Researcher: The target is hexitol phosphatase HxpB from a Bacteroidota bacterium.

Target sequence: MLALIKAVIFDMDGVIIDSEPLWERAMVKGFKQFGMPVSAEDCRLTMGRRINEVVDMWVKHHNVTKFTSAEIELAIMDNLIEFIDTEGKAIEGVLDLFEFCKEKDLKIGLATSSSERLMNTVLHKLHLKNDFDSTVSAEHLKYGKPHPEVFLVCAANIGVLPEECMVIEDSVNGAIAAKAARMQLTVVPDPGTKNPEKFVIADHTLPNMAAVLTLFKSLLR

Starting nanobody, numbered sequentially along the chain: QVQLVESGGGLVQAGGSLRLSCAASGRLFRRYFMGWFRQAPGKEREFVAVVSMSLGTTDYAHSVKGRFTISRDNAKNTVYLQMNSLKPEDTAVYYCAVLLLLSPDESKRYWGQGTQVTVSS

In silico complex, binder last:
């Protein structure tokens, strides 16, 4: 029998906000601005990682010396913020899931690889700023996903044990991080994810947030 | 073209503070970045801080995080670098830079003349 769930920890990109297409556009546009041939497919290989790590990797890979990683990262972030401000929307069904979690007196956390600025932009756009007991960005953490630190910090801030947490994720790196944190894991895969068998480590793999809500109703009676 | 006017350098004792400023003029586009680089004698020019002039997003070199703050006055096309808790290793010529995003695949950086910052022990 699984431990009694006391908290739900949401990932942000692809779970709260439909941002993965915006990330791809922002990165492709940004790298192209600096003469770097990074494709949308290349960007998908790094889903769930922090943008500074992604940019550093591609700068090294392409042996870029004319521009700093910081400049490239800033261009990508500016593109993304503009896209979120104009096109950002909540993932279908996630707001209903939030309401259910509140009705059941569950603690609600957010744990993201995205920067604090981006996290705050998303929460402002979606009017969710006051809906979390803890929000954690990996920006200032020693490690980012697939390392479990962001989830462990979030659980500690809430005051729950890892085995009392259910994580909702959409990426392989996030799934690895959640299980490494020894948390329960529900995955709603990003539509662009290859090899869905990589989610075999999840306790549940479900097609959408409506299915997650149905699961939670069965688990939490 | 783009012209840059820097000011604020000088001599300061370790632990002290200085504030650099840089005003840009000329042909600026909606999206451009301003920032600071520095070059100590016998060393290569290194990144210090950058800010998006349109959105205000910032980034810093690891060696200055928590001590230096970049800020902008977008209406005057001006950036400031507040340098606190200065160390002798911060001694360098500090260069203001503008990075223009000219087209989908072209960017161009312009440099100021530099201002000397000297931190004595």
């Amino acid at each position: 029998m699984l431990a009694l769930i006391k908290a739900v920890i949401f990932d942000m990109d692809g779970v709260i906000i439909d941002s993965e297409p915006l990330w791809e556009r922002a990165m492709v546009k940004g790298f192209k601005q600096f003469g770097m041939p990074v494709s949308a497919e290349d960007c998908r290989l790094t889903m769930g990682r922090r943008i500074n790590e992604v940019v550093d990797m591609w700068v090294k890979h392409h042996n870029v010396t004319k521009f700093t990683s910081a400049e490239i990262e800033l261009a990508i972030m500016d593109n993304l913020i503009e896209f979120i401000d104009t096109e950002g929307k909540a993932i279908e069904g996630v707001l209903d899931l939030f309401e259910f979690c509140k009705e059941k007196d569950l603690k609600i956390g957010l744990a993201t690889s995205s920067s604090e600025r981006l996290m705050n932009t998303v929460l402002h756009k979606l009017h969710l700023k006051n809906d979390f007991d803890s929000t954690v960005s990996a920006e200032h953490l020693k490690y980012g996903k697939p390392h479990p630190e962001v989830f462990l910090v979030c659980a500690a801030n809430i005051g729950v044990l890892p085995e009392e947490c259910m994580v909702i994720e959409d990426s392989v790196n996030g799934a690895i991080a959640a299980k490494a944190a020894r948390m329960q894991l529900t995955v709603v895969p990003d539509p662009g994810t290859k090899n869905p068998e990589k989610f075999v480590i999840a306790d549940h793999t479900l097609p959408n947030m409506a299915a997650v809500l149905t699961l939670f109703k069965s688990l939490l009676r | 073209q783009v012209q840059l006017v820097e000011s604020g350098g000088g001599l300061v004792q370790a632990g002290g503070s200085l504030r650099l400023s840089c005003a840009a003029s000329g042909r600026l586009f909606r999206r451009y970045f301003m920032g600071w680089f520095r070059q100590a004698p016998g060393k290569e020019r290194e990144f210090v801080a950058v800010v998006s002039m349109s959105l205000g997003t910032t980034d810093y070199a690891h060696s200055v995080k928590g001590r230096f703050t970049i800020s902008r006055d977008n209406a005057k096309n001006t950036v400031y670098l507040q340098m606190n808790s200065l160390k002798p290793e911060d001694t360098a010529v500090y260069y203001c830079a503008v990075l223009l995003l000219l087209s989908p695949d072209e960017s161009k950086r312009y440099w100021g003349q530099g201002t000397q910052v000297t931190v004595s022990s």

Modeller: Every structure and change in binding discussed here is computed, not measured.

Researcher: The first step puts leucine in place of Phe33 in the binder's CDR1. Would that outcompete the starting design?

Modeller: Yes, it is predicted to, and it becomes the running best. Phenylalanine lies against the target's Leu74 and Ala75, while leucine touches Leu74 and Glu71. The binder's Arg31 gains a salt bridge to target Glu82, though hydrogen bonds are lost at binder Thr57 and Pro104. The smaller side chain may let the loop settle better against this helix.

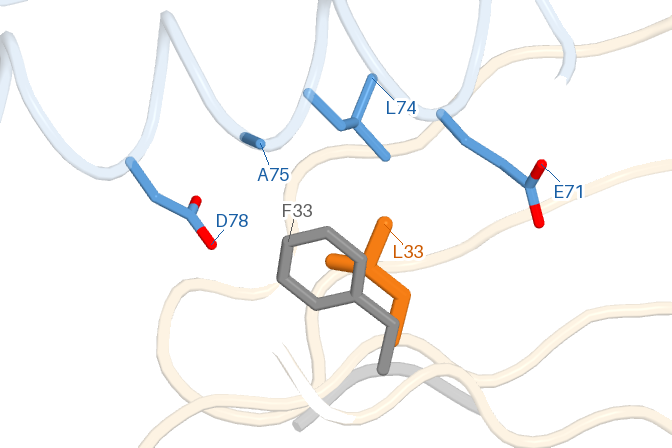
Leucine in place of Phe33 near target Glu71, Leu74, Ala75 and Asp78, with the old side chain gray, the new one orange and target residues blue. Dashes in these pictures mark polar contacts in a single prediction; some don't hold up in repeat predictions, and the text doesn't count them.

Researcher: Does asparagine in place of Ser52, in CDR2, sacrifice binding strength?

Modeller: Yes, predicted strength drops. Both residues hydrogen-bond to the target's Asp78, and asparagine also touches Leu74, but the binder's Val50 loses contact with target Ala70. Perhaps the larger side chain nudges its neighbours away.

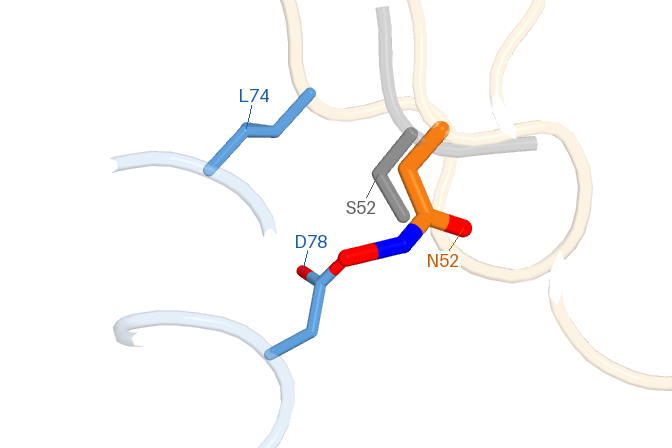
Asparagine in place of Ser52, with target Leu74 and Asp78.

Researcher: Where does a variant with aspartate in place of Leu33 and, in CDR3, isoleucine in place of Leu99 land relative to the running best?

Modeller: Far below it in the predictions, with no reliable binding arrangement. Leu33 rests on the target's Glu71 and Leu74, and Leu99 on Phe34, Phe67 and Glu71. A negative charge beside Glu71 could be repelled, but isoleucine's different branching could also matter.

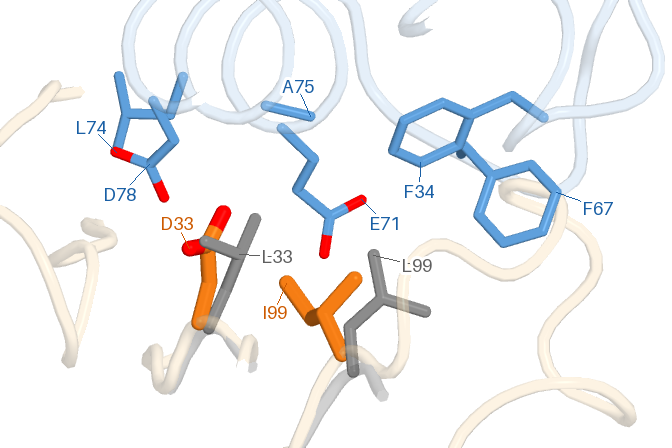
Aspartate in place of Leu33 and isoleucine in place of Leu99, overlaid on the earlier pose near target Phe34, Phe67, Glu71 and Leu74.

Researcher: With glutamate in place of Leu33 and tryptophan in place of CDR2's Thr57, is binding going to be worse?

Modeller: Yes, it is expected to be far worse, and the complex cannot be placed with confidence. Again an acid replaces the leucine next to target Glu71, while a bulky ring replaces a small residue touching target Arg117. Either could be responsible.

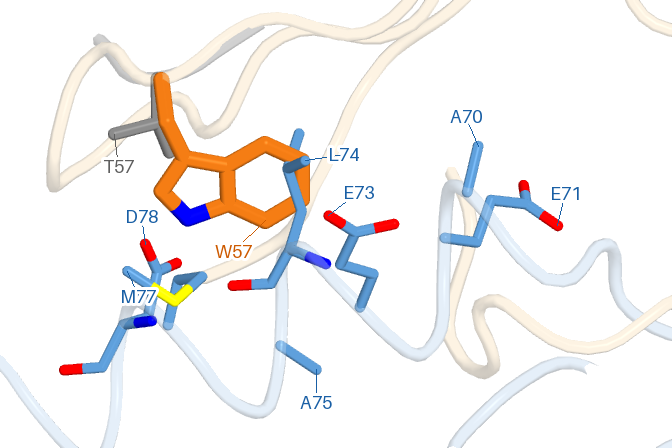
Tryptophan in place of Thr57, overlaid on the earlier pose near target Glu73, Leu74, Met77 and Asp78.

Researcher: Is phenylalanine in place of Leu55, in CDR2, better, worse or the same?

Modeller: Better, by prediction, so it joins Leu33 in the running best. The ring keeps leucine's contacts with the target's Asp78 and Ile81, and the backbone here now hydrogen-bonds to Arg117. The binder's Thr57 shifts from Arg117 to target Leu74. A broader nonpolar surface probably covers Ile81 more fully.

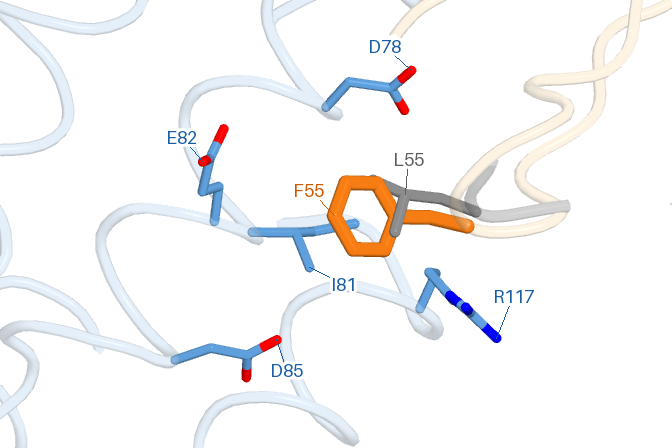
Phenylalanine in place of Leu55, with target Asp78, Ile81 and Arg117.

Researcher: Any binding benefit from phenylalanine in place of Leu101, in CDR3?

Modeller: No predicted benefit and no harm, so leucine stays. Both touch the target's Phe34 and Ala75. The ring also reaches Gln33, which apparently adds little.

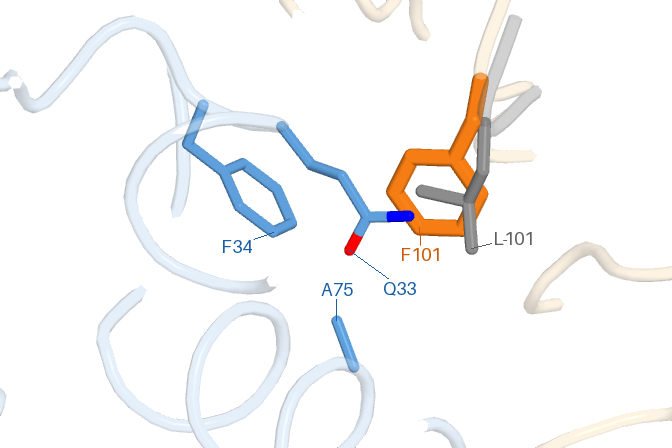
Phenylalanine in place of Leu101, with target Gln33, Phe34 and Ala75.

Researcher: Would tryptophan in place of Arg109, also in CDR3, outcompete the running best?

Modeller: No, it is predicted to lose heavily, with no dependable pose. Arginine forms a salt bridge with the target's Glu71 and a hydrogen bond to the backbone of Lys66. Tryptophan has neither its charge nor its flexible reach, so it probably removes an anchor.

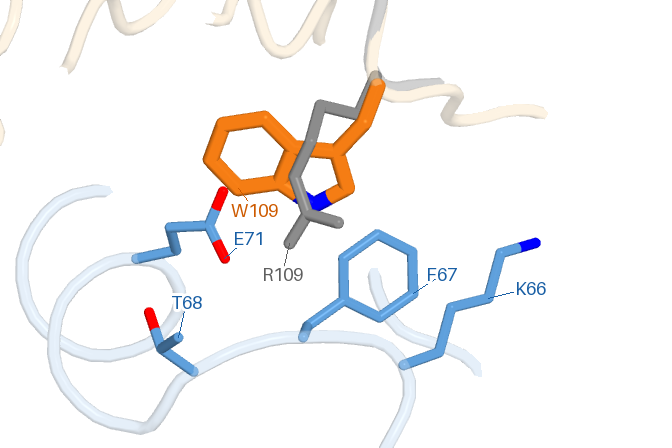
Tryptophan in place of Arg109, overlaid on the earlier pose near target Lys66, Phe67, Thr68 and Glu71.

Researcher: Does aspartate in place of Phe55 cost binding strength?

Modeller: Yes, the computed loss is large, and the binder's placement becomes uncertain. Phenylalanine covers the target's Ile81 and Asp78. Aspartate offers little nonpolar surface and is probably repelled by Asp78 and nearby Glu82 and Asp85.

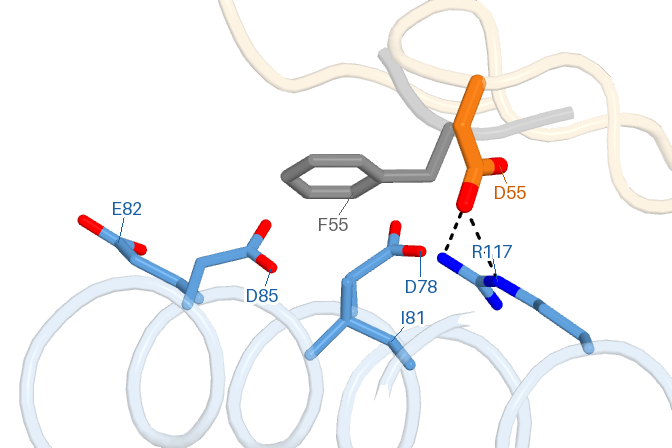
Aspartate in place of Phe55, with target Asp78, Ile81, Glu82, Asp85 and Arg117.

Researcher: Where does leucine in place of CDR3's Pro104 land?

Modeller: On par with the running best in the predictions, and it is not kept. Proline's backbone hydrogen-bonds to that of target Gln33, whereas leucine makes no lasting contact. The binder's Asp105 also leaves target Lys32, but its Glu106 gains a salt bridge to target Lys66, which may compensate.

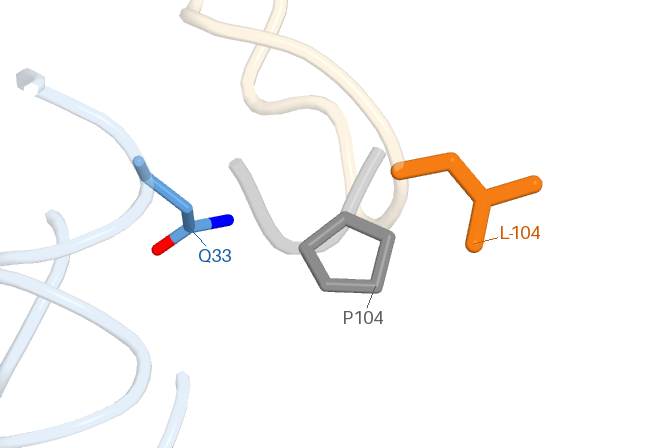
Leucine in place of Pro104, with target Gln33.

Researcher: Will binding be worse with histidine in place of Arg31, in CDR1, and valine in place of Thr58, in CDR2?

Modeller: Yes, far worse by prediction, and no convincing complex emerges. Despite the like charge of target Lys29 nearby, Arg31 touches the target's Asp78, hydrogen-bonds to Asn79 and pairs with Glu82. Histidine is shorter and mostly neutral. Thr58 only grazes target Leu74, so losing arginine is the likelier cause, though neither mutation appears alone.

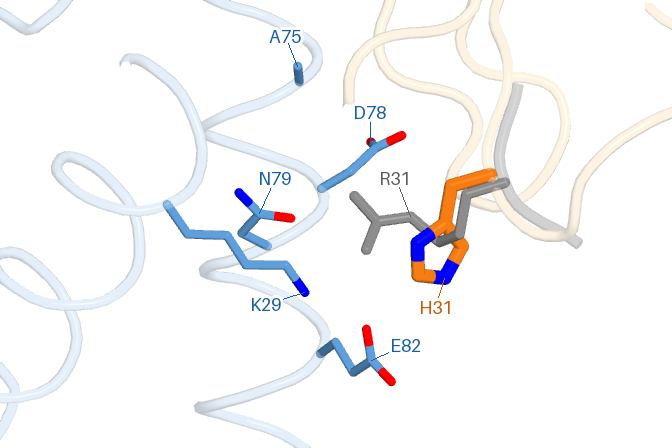
Histidine in place of Arg31, overlaid on the earlier pose near target Lys29, Asp78, Asn79 and Glu82.

Researcher: In CDR2, how do glutamine in place of Val50 and glycine in place of Asp59 compare with the running best?

Modeller: They are predicted to be much worse. Valine sits against the target's Ala70 and Leu74; glutamine touches Glu71 and Leu74 and hydrogen-bonds to Ala70's backbone. Glycine removes a like charge near target Glu73 but also gives up Asp59's contact with Ala70. Contacts slip at binder Leu33, Leu99 and Ser107 too. A polar group in a nonpolar patch, a looser backbone, or both could explain it.

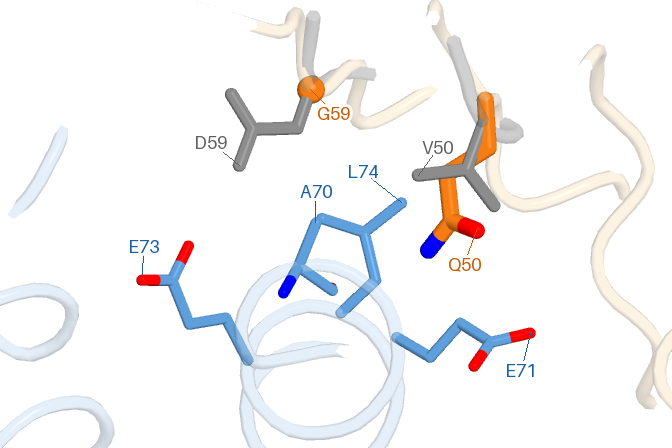
Glutamine in place of Val50 and glycine in place of Asp59, with target Ala70, Glu71, Glu73 and Leu74.

Researcher: Any benefit from leucine in place of Phe55 together with alanine in place of Pro104?

Modeller: None; the pair is a predicted liability. Leucine keeps the same target partners, Asp78, Ile81 and Arg117, while alanine loses the backbone bond to Gln33. Losing that bond was tolerated before, and leucine has already trailed phenylalanine at 55, so the missing ring is the likelier cause.

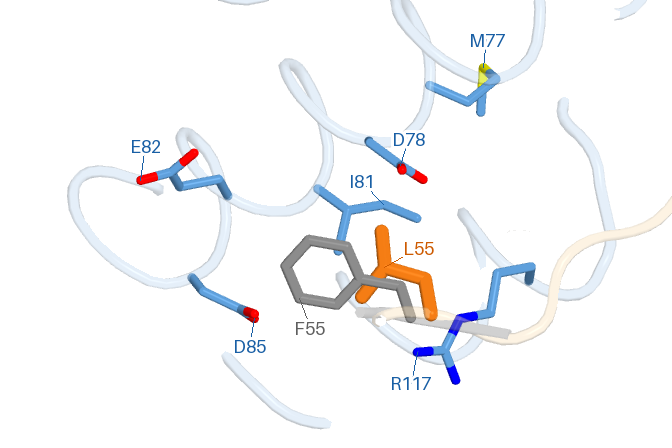
Leucine in place of Phe55, with target Asp78, Ile81 and Arg117.

Researcher: Would leucine in place of Val50, with alanine in place of CDR3's Ser107, outcompete the running best?

Modeller: Yes, it is expected to, and both mutations carry forward. Leucine keeps the target's Ala70 and Leu74 and also reaches Glu71. Alanine gives up serine's side-chain hydrogen bond to target Gln33, but retains the backbone bond and touches Phe67 as well as Phe34. The binder's Ser103 gains a backbone hydrogen bond to Gln33, while its Phe47 leaves target Thr68. Fuller nonpolar packing could explain the gain, but neither mutation can take sole credit.

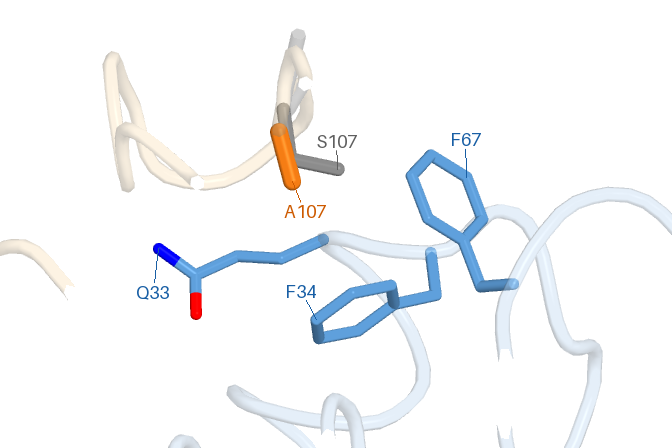
Alanine in place of Ser107, with target Gln33, Phe34 and Phe67.

Researcher: Is strength sacrificed with glutamate in place of Leu50 and histidine in place of Ser52?

Modeller: Yes, predicted strength falls sharply. Glutamate loses the target's Ala70 and Leu74 and sits against the like charge of Glu71. Histidine keeps the hydrogen bond to Asp78, but the binder shifts, and its Arg31 loses its bonds to target Asn79 and Glu82. Repulsion and crowding may both contribute.

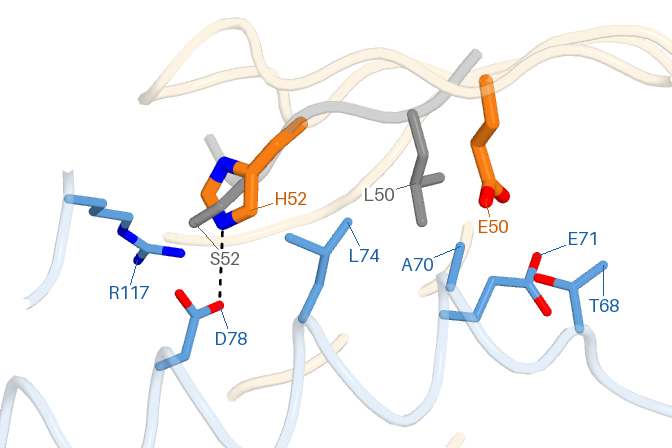
Glutamate in place of Leu50 and histidine in place of Ser52, with target Ala70, Glu71, Leu74 and Asp78.

Researcher: Where do serine in place of CDR1's Arg30 and isoleucine in place of CDR2's Val51 land?

Modeller: Level with the running best in computed binding, so neither is adopted. Serine drops Arg30's salt bridge to the target's Glu82, and isoleucine, like valine, only brushes Leu74. That bridge may be dispensable because the binder's Arg31 also pairs with Glu82.

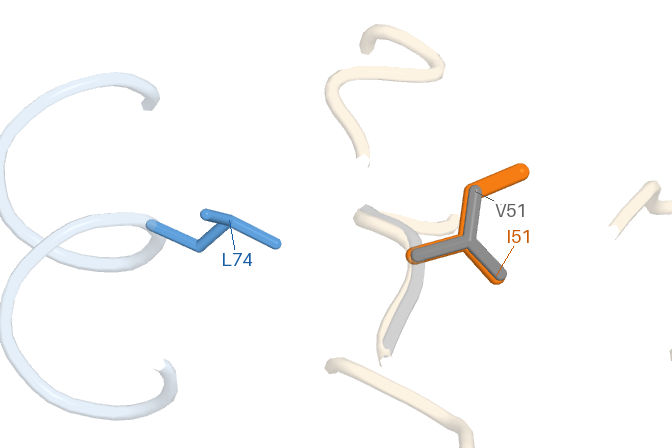
Isoleucine in place of Val51, with target Leu74.

Researcher: Is phenylalanine in place of Arg109 going to bind worse?

Modeller: Yes, far worse in the predictions, without a trustworthy pose. Phenylalanine can supply neither arginine's salt bridge to target Glu71 nor its hydrogen bond to Lys66's backbone. With tryptophan losing too, the site seems to need those polar interactions.

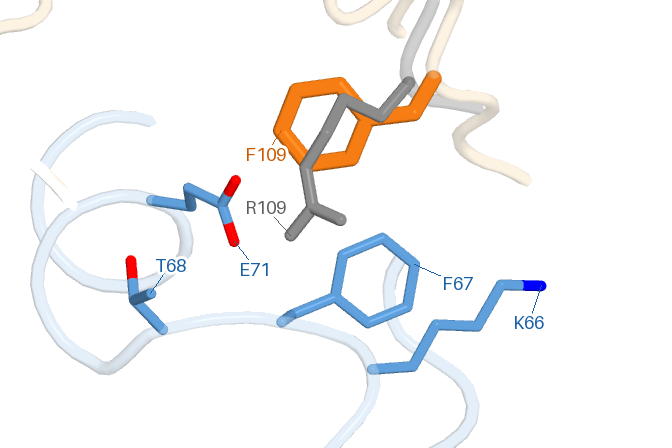
Phenylalanine in place of Arg109, with target Lys66, Phe67, Thr68 and Glu71.

Researcher: And lysine in place of Leu50: better, worse or the same?

Modeller: Much worse, as modelled. Lysine forms a salt bridge with the target's Glu71 and still touches Leu74, but loses Ala70. The new pairing probably cannot repay the cost of stripping water from a charge in this patch. That fits the losses in the variants with glutamine and glutamate here.

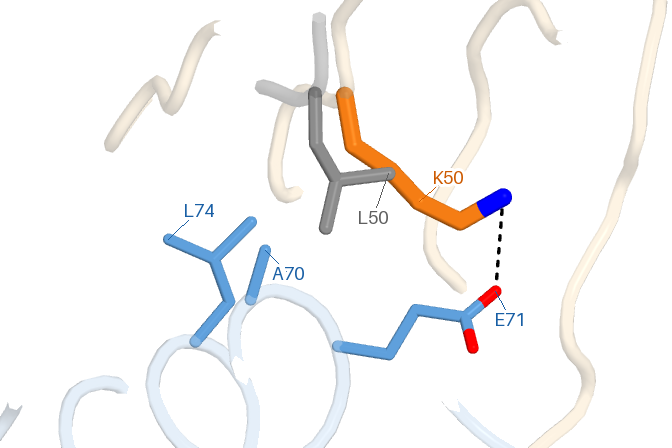
Lysine in place of Leu50, with target Ala70, Glu71 and Leu74.

Researcher: Which design is best overall, and what does this target want?

Modeller: The one carrying Leu33, Leu50, Phe55 and Ala107. It is predicted to bind far better than the start, with moderate confidence in the interface.

Final sequence: QVQLVESGGGLVQAGGSLRLSCAASGRLFRRYLMGWFRQAPGKEREFVALVSMSFGTTDYAHSVKGRFTISRDNAKNTVYLQMNSLKPEDTAVYYCAVLLLLSPDEAKRYWGQGTQVTVSS

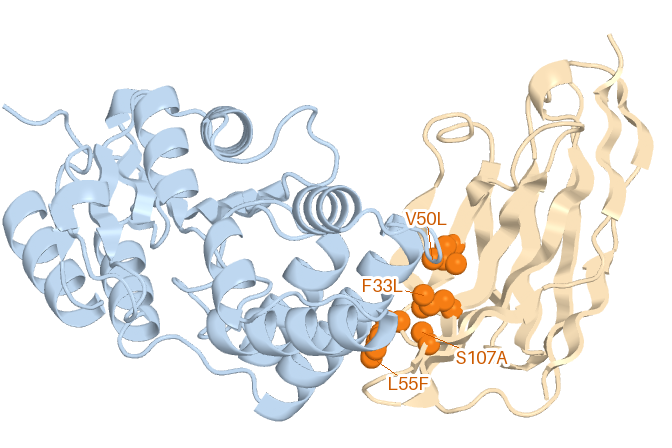
The final complex, with the target pale blue, the binder pale orange and the side chains that differ from the start as orange spheres.

Modeller: The predictions favor nonpolar side chains along the target helix bearing Ala70, Leu74 and Ile81: leucine at binder positions 33 and 50, and phenylalanine at 55. In CDR3, Leu99 and Ala107 meet the target's Phe34 and Phe67, though neither is varied alone. They also favor keeping the binder's polar anchors: Arg109 for target Glu71 and Lys66's backbone, a small Ser52 for Asp78, and probably Arg31 for Asn79 and Glu82. Binder positions 30, 51, 101 and 104 look more forgiving.

The mutations to avoid, on these predictions, are aromatics at 109, aspartate at 55 and lysine at 50, and probably acids at 33 or 50 and larger residues at 52. Although this face of the target is rich in acids, even a complementary charge is disfavored where it displaces nonpolar packing.